Designing a nanobody against a Propionibacteriales toxin

The target is a toxin from Propionibacteriales, or possibly one domain of it: MFGSGVDPAGPTSYLGLVTEDPIVAPSALKHGLDEPEILHAYRNPVRIWHLGDGFTMIVGPNQSAIFLEIGYVDGDHVHVIVHAMRAREKFLR

The starting nanobody, numbered sequentially along its chain, is: QVQLVESGGGLVQAGGSLRLACIASGRSISSYNMAWFRQAPGKEREFVAAILASDGSTYYGESVKGRFTISRDNAKNTVYLQMNRLKPEDTAVYFCAAIEPPPSTGYPKSELDFWGQGTQVTVSS

Here is the predicted structure of the unmutated complex.
């Protein structure tokens, strides 16, 4: 089904808009952070590092005001978070 | 594009106070997370303070917590840094940054962060 102005059906129910959270890859979970805190930091960056080759590192707080570093790559119209841990000093500059 | 210009820097004696302003043009800052960073000669840049667009939450670097206060005035398109009880180790160039949160949909474009040219703060003992 193709999305239209009046058809809200299916996973593409909005007019040309795809509404998805970033994908959290298994590699992003290896440092013991849970997905909600990873996503909170992803949505609230206070620093961005453009590291090249489609890889971006952001720093943002989790819900407890602890800064996380979140690394993501460009996916097919969605970011894929591949790295997440408490922010190292080199990413708080 | 948003352009940021810092002002309010200068020479101040230890124990004194100074208020920096970061005036934005080109776009409203109401949707940006705003931050201050500083860099002293021969040192790496360090995080000073941030204020979120989403809920106005504020965050501070450990060395300035309790002495500095970040605030924003969306009507004036300006972010402030109130610096109290200044110490010689606060001497640095202070930079304002605007950080665009990732969109909830679609692939974000480059240029998610914008920086001012900095303003010098010098604290004499």
């Amino acid at each position: 089904m193709f999305g239209s102005g009046v058809d809200p059906a299916g996973p593409t129910s909005y007019l040309g808009l795809v509404t998805e959270d970033p994908i959290v890859a298994p590699s992003a979970l290896k440092h013991g952070l849970d997905e909600p805190e990873i996503l909170h930091a992803y949505r609230n960056p206070v620093r961005i590092w453009h590291l090249g080759d489609g890889f971006t590192m952001i720093v943002g707080p989790n819900q407890s005001a602890i800064f996380l570093e979140i690394g993501y790559v460009d996916g097919d119209h969605v970011h894929v978070i591949v790295h997440a841990m408490r922010a190292r000093e080199k990413f708080l500059r | 594009q948003v352009q940021l210009v810092e002002s309010g820097g200068g020479l101040v004696q230890a124990g004194g106070s100074l208020r920096l302003a970061c005036i934005a043009s080109g776009r409203s800052i109401s949707s940006y997370n705003m931050a201050w960073f500083r860099q002293a000669p021969g040192k790496e840049r360090e995080f000073v303070a941030a204020i979120l667009a989403s809920d106005g939450s504020t965050y501070y670097g450990e060395s300035v917590k309790g002495r500095f206060t970040i605030s924003r005035d969306n009507a004036k398109n300006t972010v402030y840094l109130q610096m109290n009880r200044l110490k010689p180790e606060d001497t640095a160039v202070y930079f304002c940054a605007a950080i665009e949160p990732p969109p909830s949909t679609g692939y974000p474009k480059s240029e998610l962060d914008f920086w001012g040219q900095g303003t010098q703060v010098t604290v004499s003992s």

All structures and binding outcomes here are computed predictions, not measurements.

1. What does P108T do in the nanobody's CDR3 loop? It is predicted to be tolerated, and the starting design remains the running best. Proline rests against target H79, which threonine only grazes. Binder Y107 picks up H79 and V78, and binder P102 reaches R43, perhaps offsetting this and the loss of binder D113's hydrogen bond to target H50.

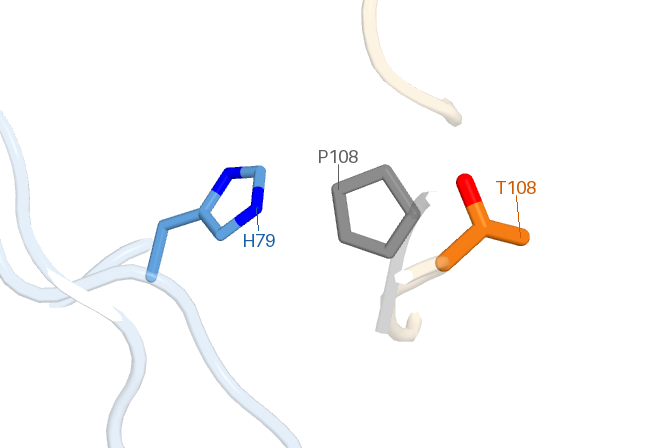
P108T beside target H79, with the old side chain in gray, the new one in orange and target residues in blue. The close-ups each come from a single predicted structure, whose polar contacts are dashed; the discussion ignores those that don't recur across predictions.

2. How does L112F, also in CDR3, fare? It is predicted to diminish binding. Leucine sits against target I48, whereas the bulkier ring only brushes I48 and H50, suggesting a poorer fit. Binder E111 gains hydrogen bonds to target H50 and Y72, but binder D113 loses its bond to H50, and binder R45 leaves target R93.

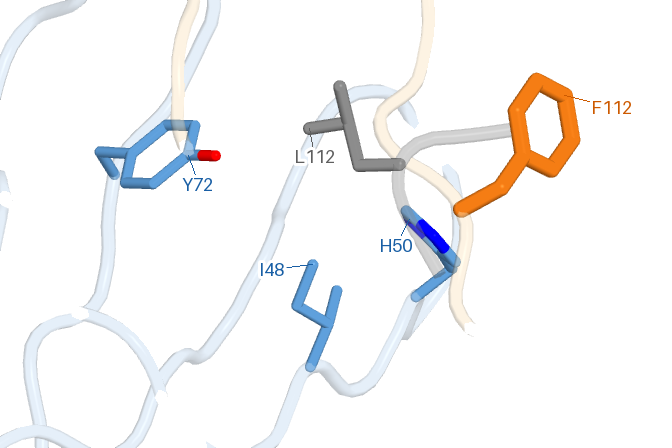
L112F with target I48, H50 and Y72.

3. What happens with I99L in CDR3? This mutation is predicted to be severely damaging. Isoleucine lies against target P45, V46 and I48, a hydrophobic stretch of strand and adjoining loop. The leucine variant cannot be placed reliably on the target, so its contacts are unknown, but isoleucine's branching near the backbone may matter to the fit.

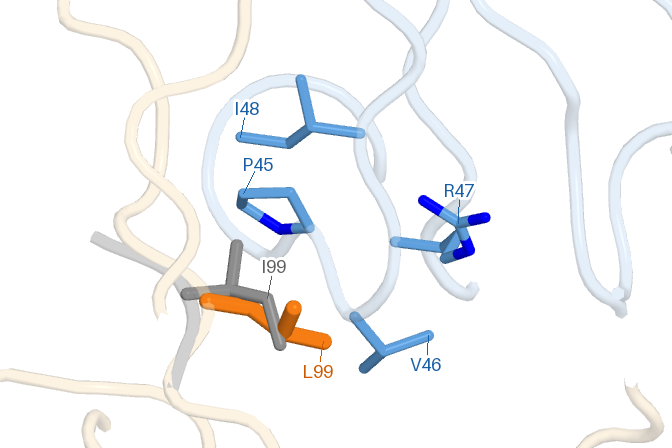
I99L laid onto the earlier design's pose, with target P45, V46, R47 and I48.

4. What about P101F, further along that loop? It is predicted to diminish binding sharply. Proline only skims target R43 and P45. Phenylalanine makes fuller contact with R43, while binder P108 comes away from target H79. Proline's value may lie in shaping the loop.

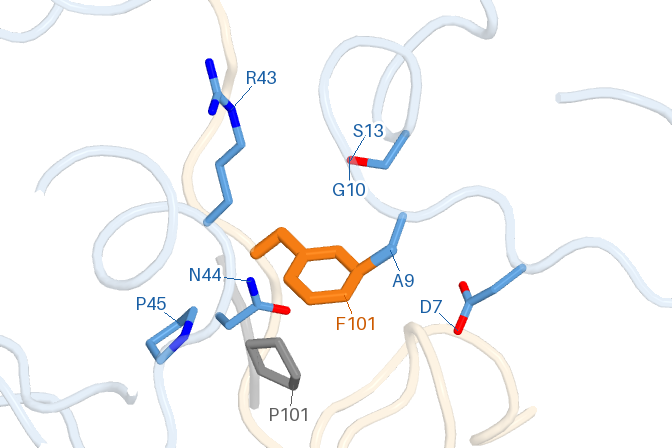
P101F with nearby target residues, including R43, N44 and P45.

5. How does the design respond to D113T in CDR3? The variant is predicted to be highly damaging. Aspartate hydrogen-bonds to target H50, while threonine makes just a faint contact with I48. Other contacts rearrange: binder P102 meets target Y72, binder P103 forms backbone hydrogen bonds with Y42 and H79, and binder P108 leaves H79. The H50 bond also vanished in the tolerated P108T, so its loss is probably not the whole explanation.

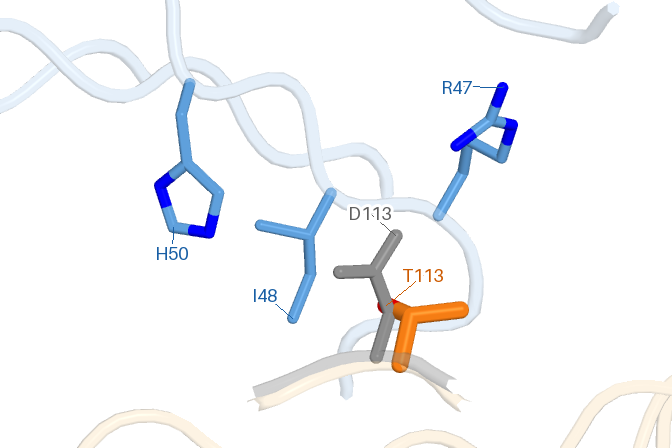
D113T with target R47, I48 and H50.

6. What comes of E100A in CDR3? It is predicted to boost binding, and this variant becomes the running best. Both glutamate and alanine merely graze target P45 and I48, so the effect looks indirect. Binder P102 gains target R43, binder K109 hydrogen-bonds to T56, and binder L112 settles against H50, although binder P108 loses H79. Removing a long, charged side chain may let the loop seat better.

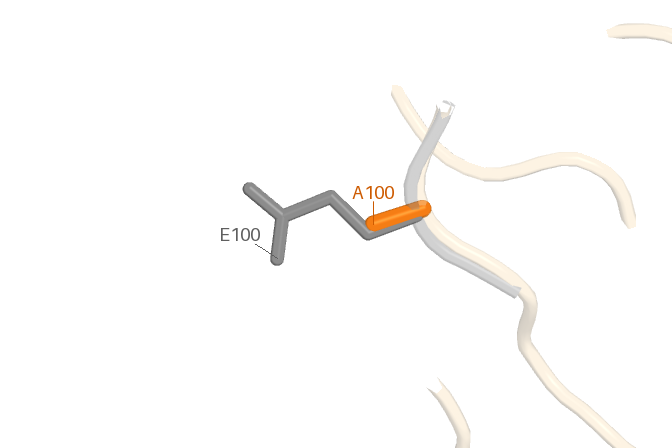
E100A, with no target residue close enough to be drawn.

7. With E100A carried forward, what does P102V do in CDR3? It is predicted to diminish binding greatly. Proline nestles against Y42 and R43 on a target helix, and against P45 just beyond. Valine keeps Y42 and P45 but loses R43, and it lacks the ring that probably holds this turn in shape.

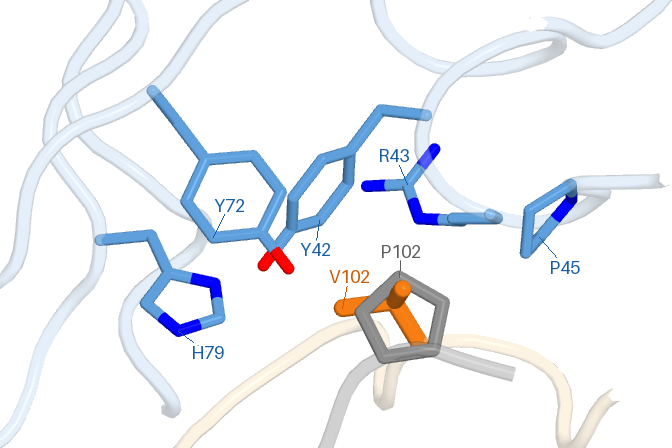
P102V with target Y42, R43, P45, Y72 and H79.

8. And T105V, in the middle of CDR3? This is predicted to be highly advantageous, making E100A with T105V the running best. Threonine contacts target H77, while valine lies against D74, H77 and V78, where a target strand runs into a loop. Replacing a hydroxyl with a methyl group keeps the shape and plausibly makes burial easier. Binder K109 also trades its hydrogen bond to target T56 for a salt bridge with D74.

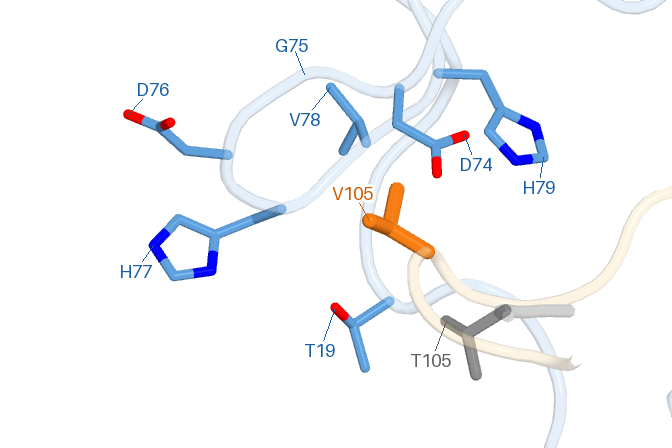
T105V with the target segment from D74 to H79, along with T19.

9. What effect does R27L have in CDR1? It is predicted to be very damaging. Neither residue holds a steady contact with the target, yet the nanobody shifts position and binder K109 loses its salt bridge to target D74. The contacts do not explain why the shift occurs.

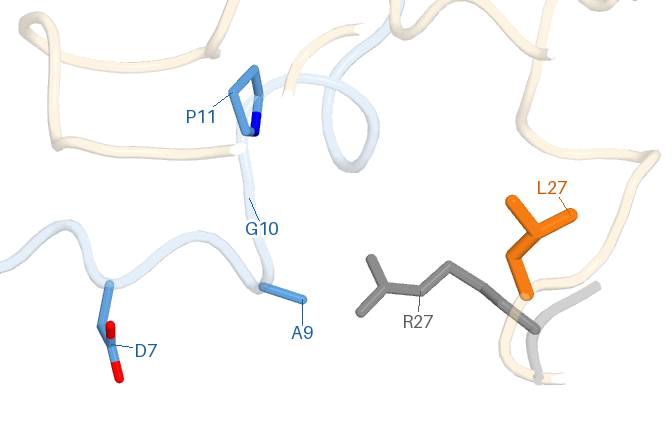
R27L with target D7, A9, G10 and P11.

10. How does Y107R play out in CDR3? The mutation is predicted to diminish binding. Tyrosine leans on L15 in a target helix, whereas arginine only brushes Y14. Binder K109 gains contact with target H50, but a flexible, charged chain seems a poor substitute for an aromatic ring beside leucine.

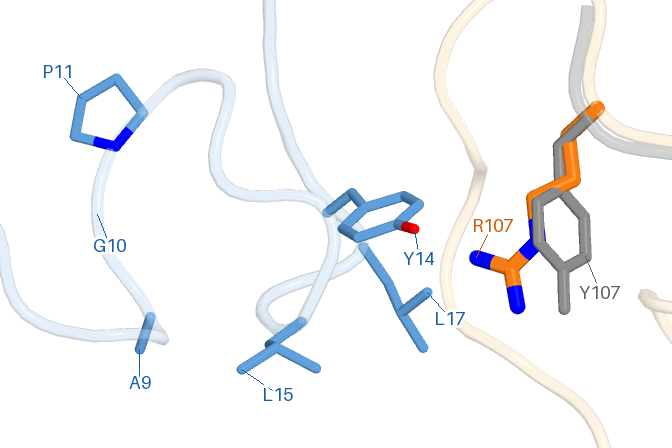
Y107R with nearby target residues, including Y14, L15 and L17.

11. What follows from P103Y in the same loop? It is predicted to leave binding about the same, so the running best stands. Proline has only a glancing contact with target H79, and tyrosine reaches L17. There appears to be room for a large ring, though the new contact brings no clear benefit.

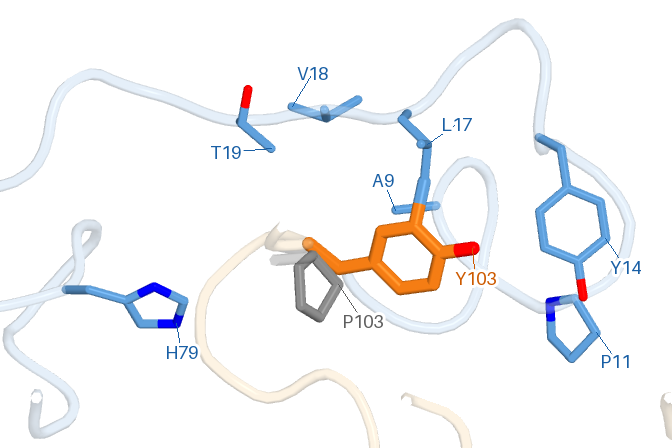
P103Y with nearby target residues, including L17 and H79.

12. What does V105D do to the running best? It is predicted to diminish binding steeply. Valine's contacts with target D74, H77 and V78 shrink to a light touch on H77. Binder L112 gains target I48, while binder N33 stops resting against P45. A negative charge is probably unwelcome beside acidic D74 and nonpolar V78.

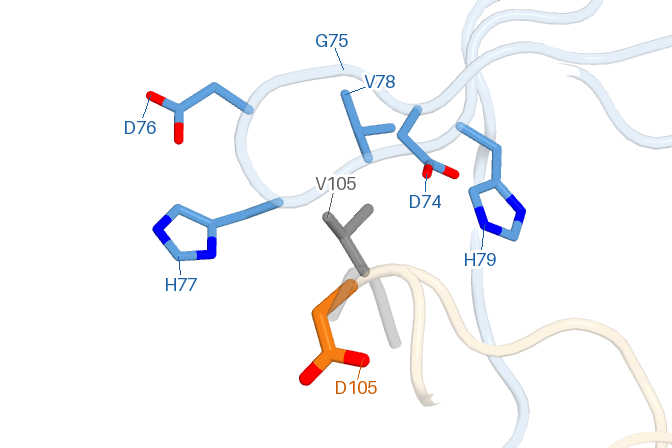
V105D with the target segment from D74 to H79.

13. How does Y32I fare in CDR1? This variant is predicted to be strongly damaging. Neither side chain contacts the target consistently, but the nanobody moves: binder N33 loses its close fit with target P45, and framework residues F37 and E44 lose theirs with target R93. Tyrosine may support the binding loops from within the nanobody.

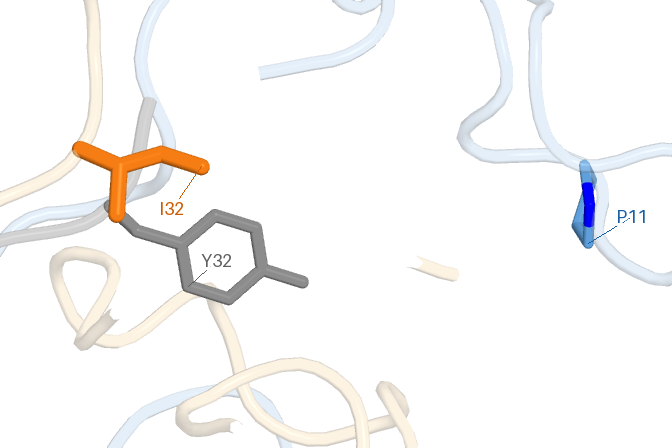
Y32I with target P11.

14. What happens with K109I in CDR3? It is predicted to be tolerated, leaving the running best unchanged. Lysine provides a backbone hydrogen bond to target H50 and a salt bridge to D74, while isoleucine only skims H50. Binder F47 gains contact with target L92, and binder Y107 with Y14. The salt bridge therefore seems dispensable, at least alongside these gains.

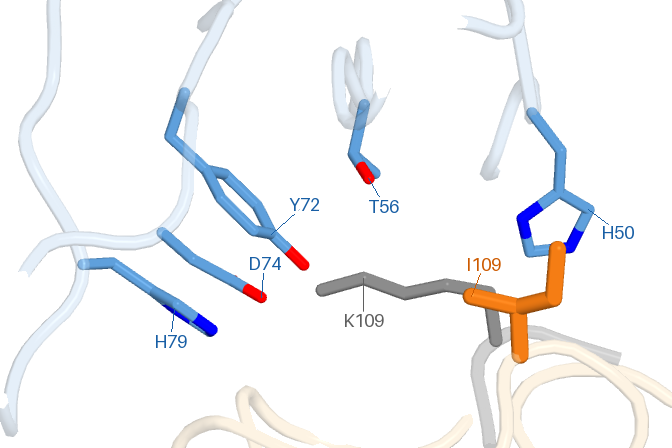
K109I with target H50, T56, Y72, D74 and H79.

15. And K109P at the same position? Proline is predicted to diminish binding drastically. Like isoleucine, it gives up the bonds to target H50 and D74 and only grazes H50. Here, however, the nanobody shifts, binder R45 leaves target R93, and binder F47 loses its backbone hydrogen bond with L92. Since isoleucine is accepted, proline's constraint on the backbone is the likelier cause.

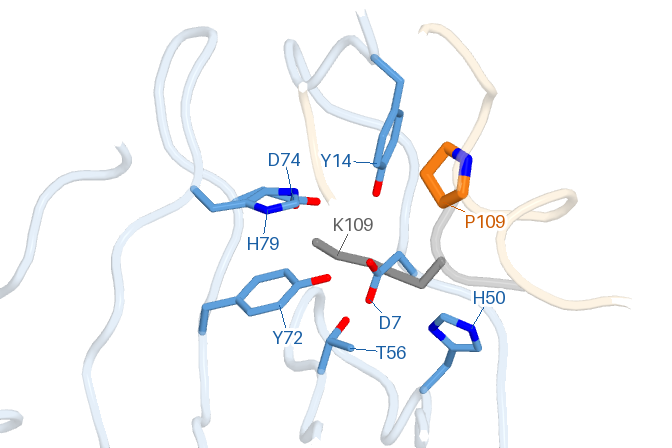
K109P with nearby target residues, including H50 and D74.

16. What does P102V do now that T105V is present? It is again predicted to be severely damaging. Proline's fit against target Y42, R43 and P45 gives way to faint contacts with T19 and R43, though binder K109 gains contact with H50. Both backgrounds suggest that this site needs proline's shape or rigidity.

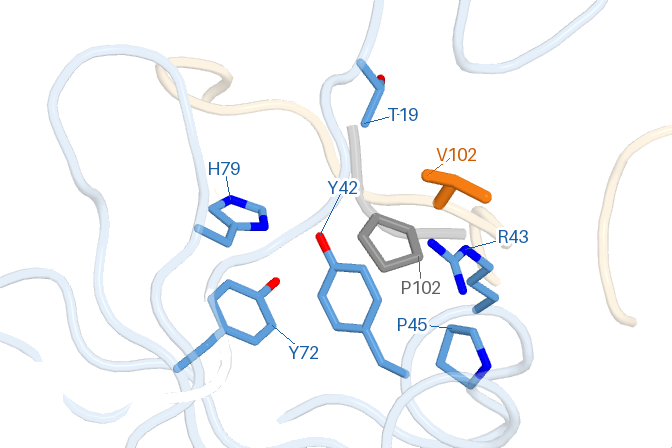
P102V with target T19, Y42, R43, P45, Y72 and H79.

17. How does V105Y compare with the running best? It is predicted to diminish binding. Tyrosine retains valine's contacts with target D74 and H77 but misses V78. Taken with threonine and aspartate, this suggests that the site prefers a side chain that is both compact and nonpolar.

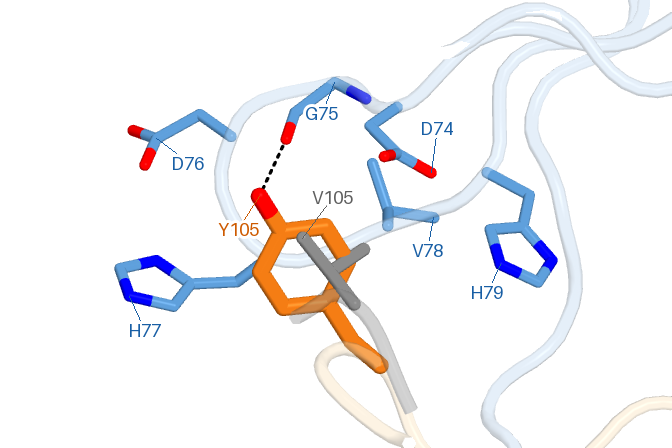
V105Y with the target segment from D74 to H79.

18. What comes of Y107L in CDR3? It is predicted to be highly damaging. Tyrosine's contact with target L15 disappears, and leucine finds no steady partner. Binder K109 gains contact with target H50 but loses its salt bridge to D74. As arginine also fared worse, the ring's reach and flat shape probably matter more than hydrophobicity alone.

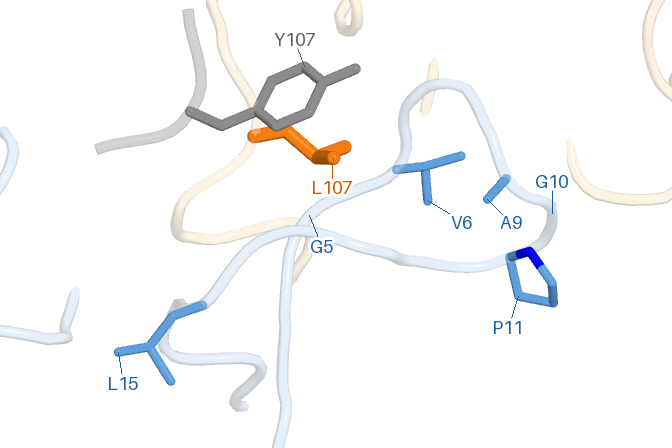
Y107L with nearby target residues, including P11 and L15.

The best design overall carries E100A and T105V and is predicted to bind far better than the start, with a confidently modelled interface: QVQLVESGGGLVQAGGSLRLACIASGRSISSYNMAWFRQAPGKEREFVAAILASDGSTYYGESVKGRFTISRDNAKNTVYLQMNRLKPEDTAVYFCAAIAPPPSVGYPKSELDFWGQGTQVTVSS

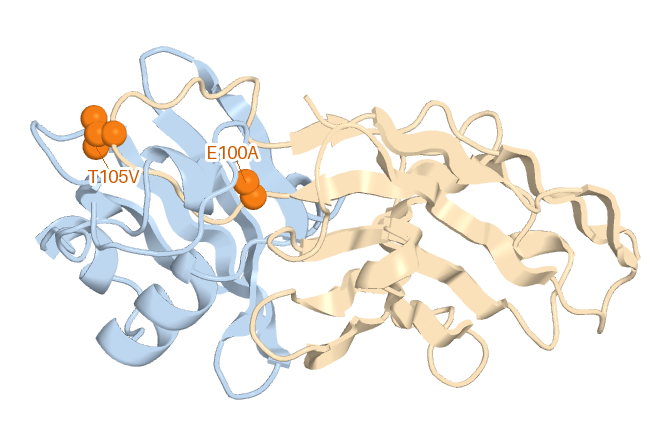
The final complex, with the target in pale blue, the binder in pale orange and the side chains that differ from the start as orange spheres.

For this target, the predictions favor a closely fitted CDR3. They favor isoleucine at binder position 99 against target P45, V46 and I48, proline at 102 against Y42, R43 and P45, and compact, nonpolar valine at 105 against D74, H77 and V78. Binder Y107 suits target L15, while binder L112 and D113 suit the strand bearing I48 and H50. Alanine is preferred to glutamate at binder position 100, and positions 103, 108 and 109 allow some variation.

The rest of the modelled interface was not mutated. Binder N33, A50, L52 and S54 meet target N44 to V46, and binder Y59 covers P61, A65 and F67. Framework residues F37, E44, R45, F47 and W115 engage target R47, F67, L92 and R93 between them.

The predictions argue against negative charge or a large ring at binder position 105, extra bulk at 112, proline at 109, and replacing P101 or P102. They also favor keeping binder R27 and Y32, which seem to matter despite having no steady contact with the target.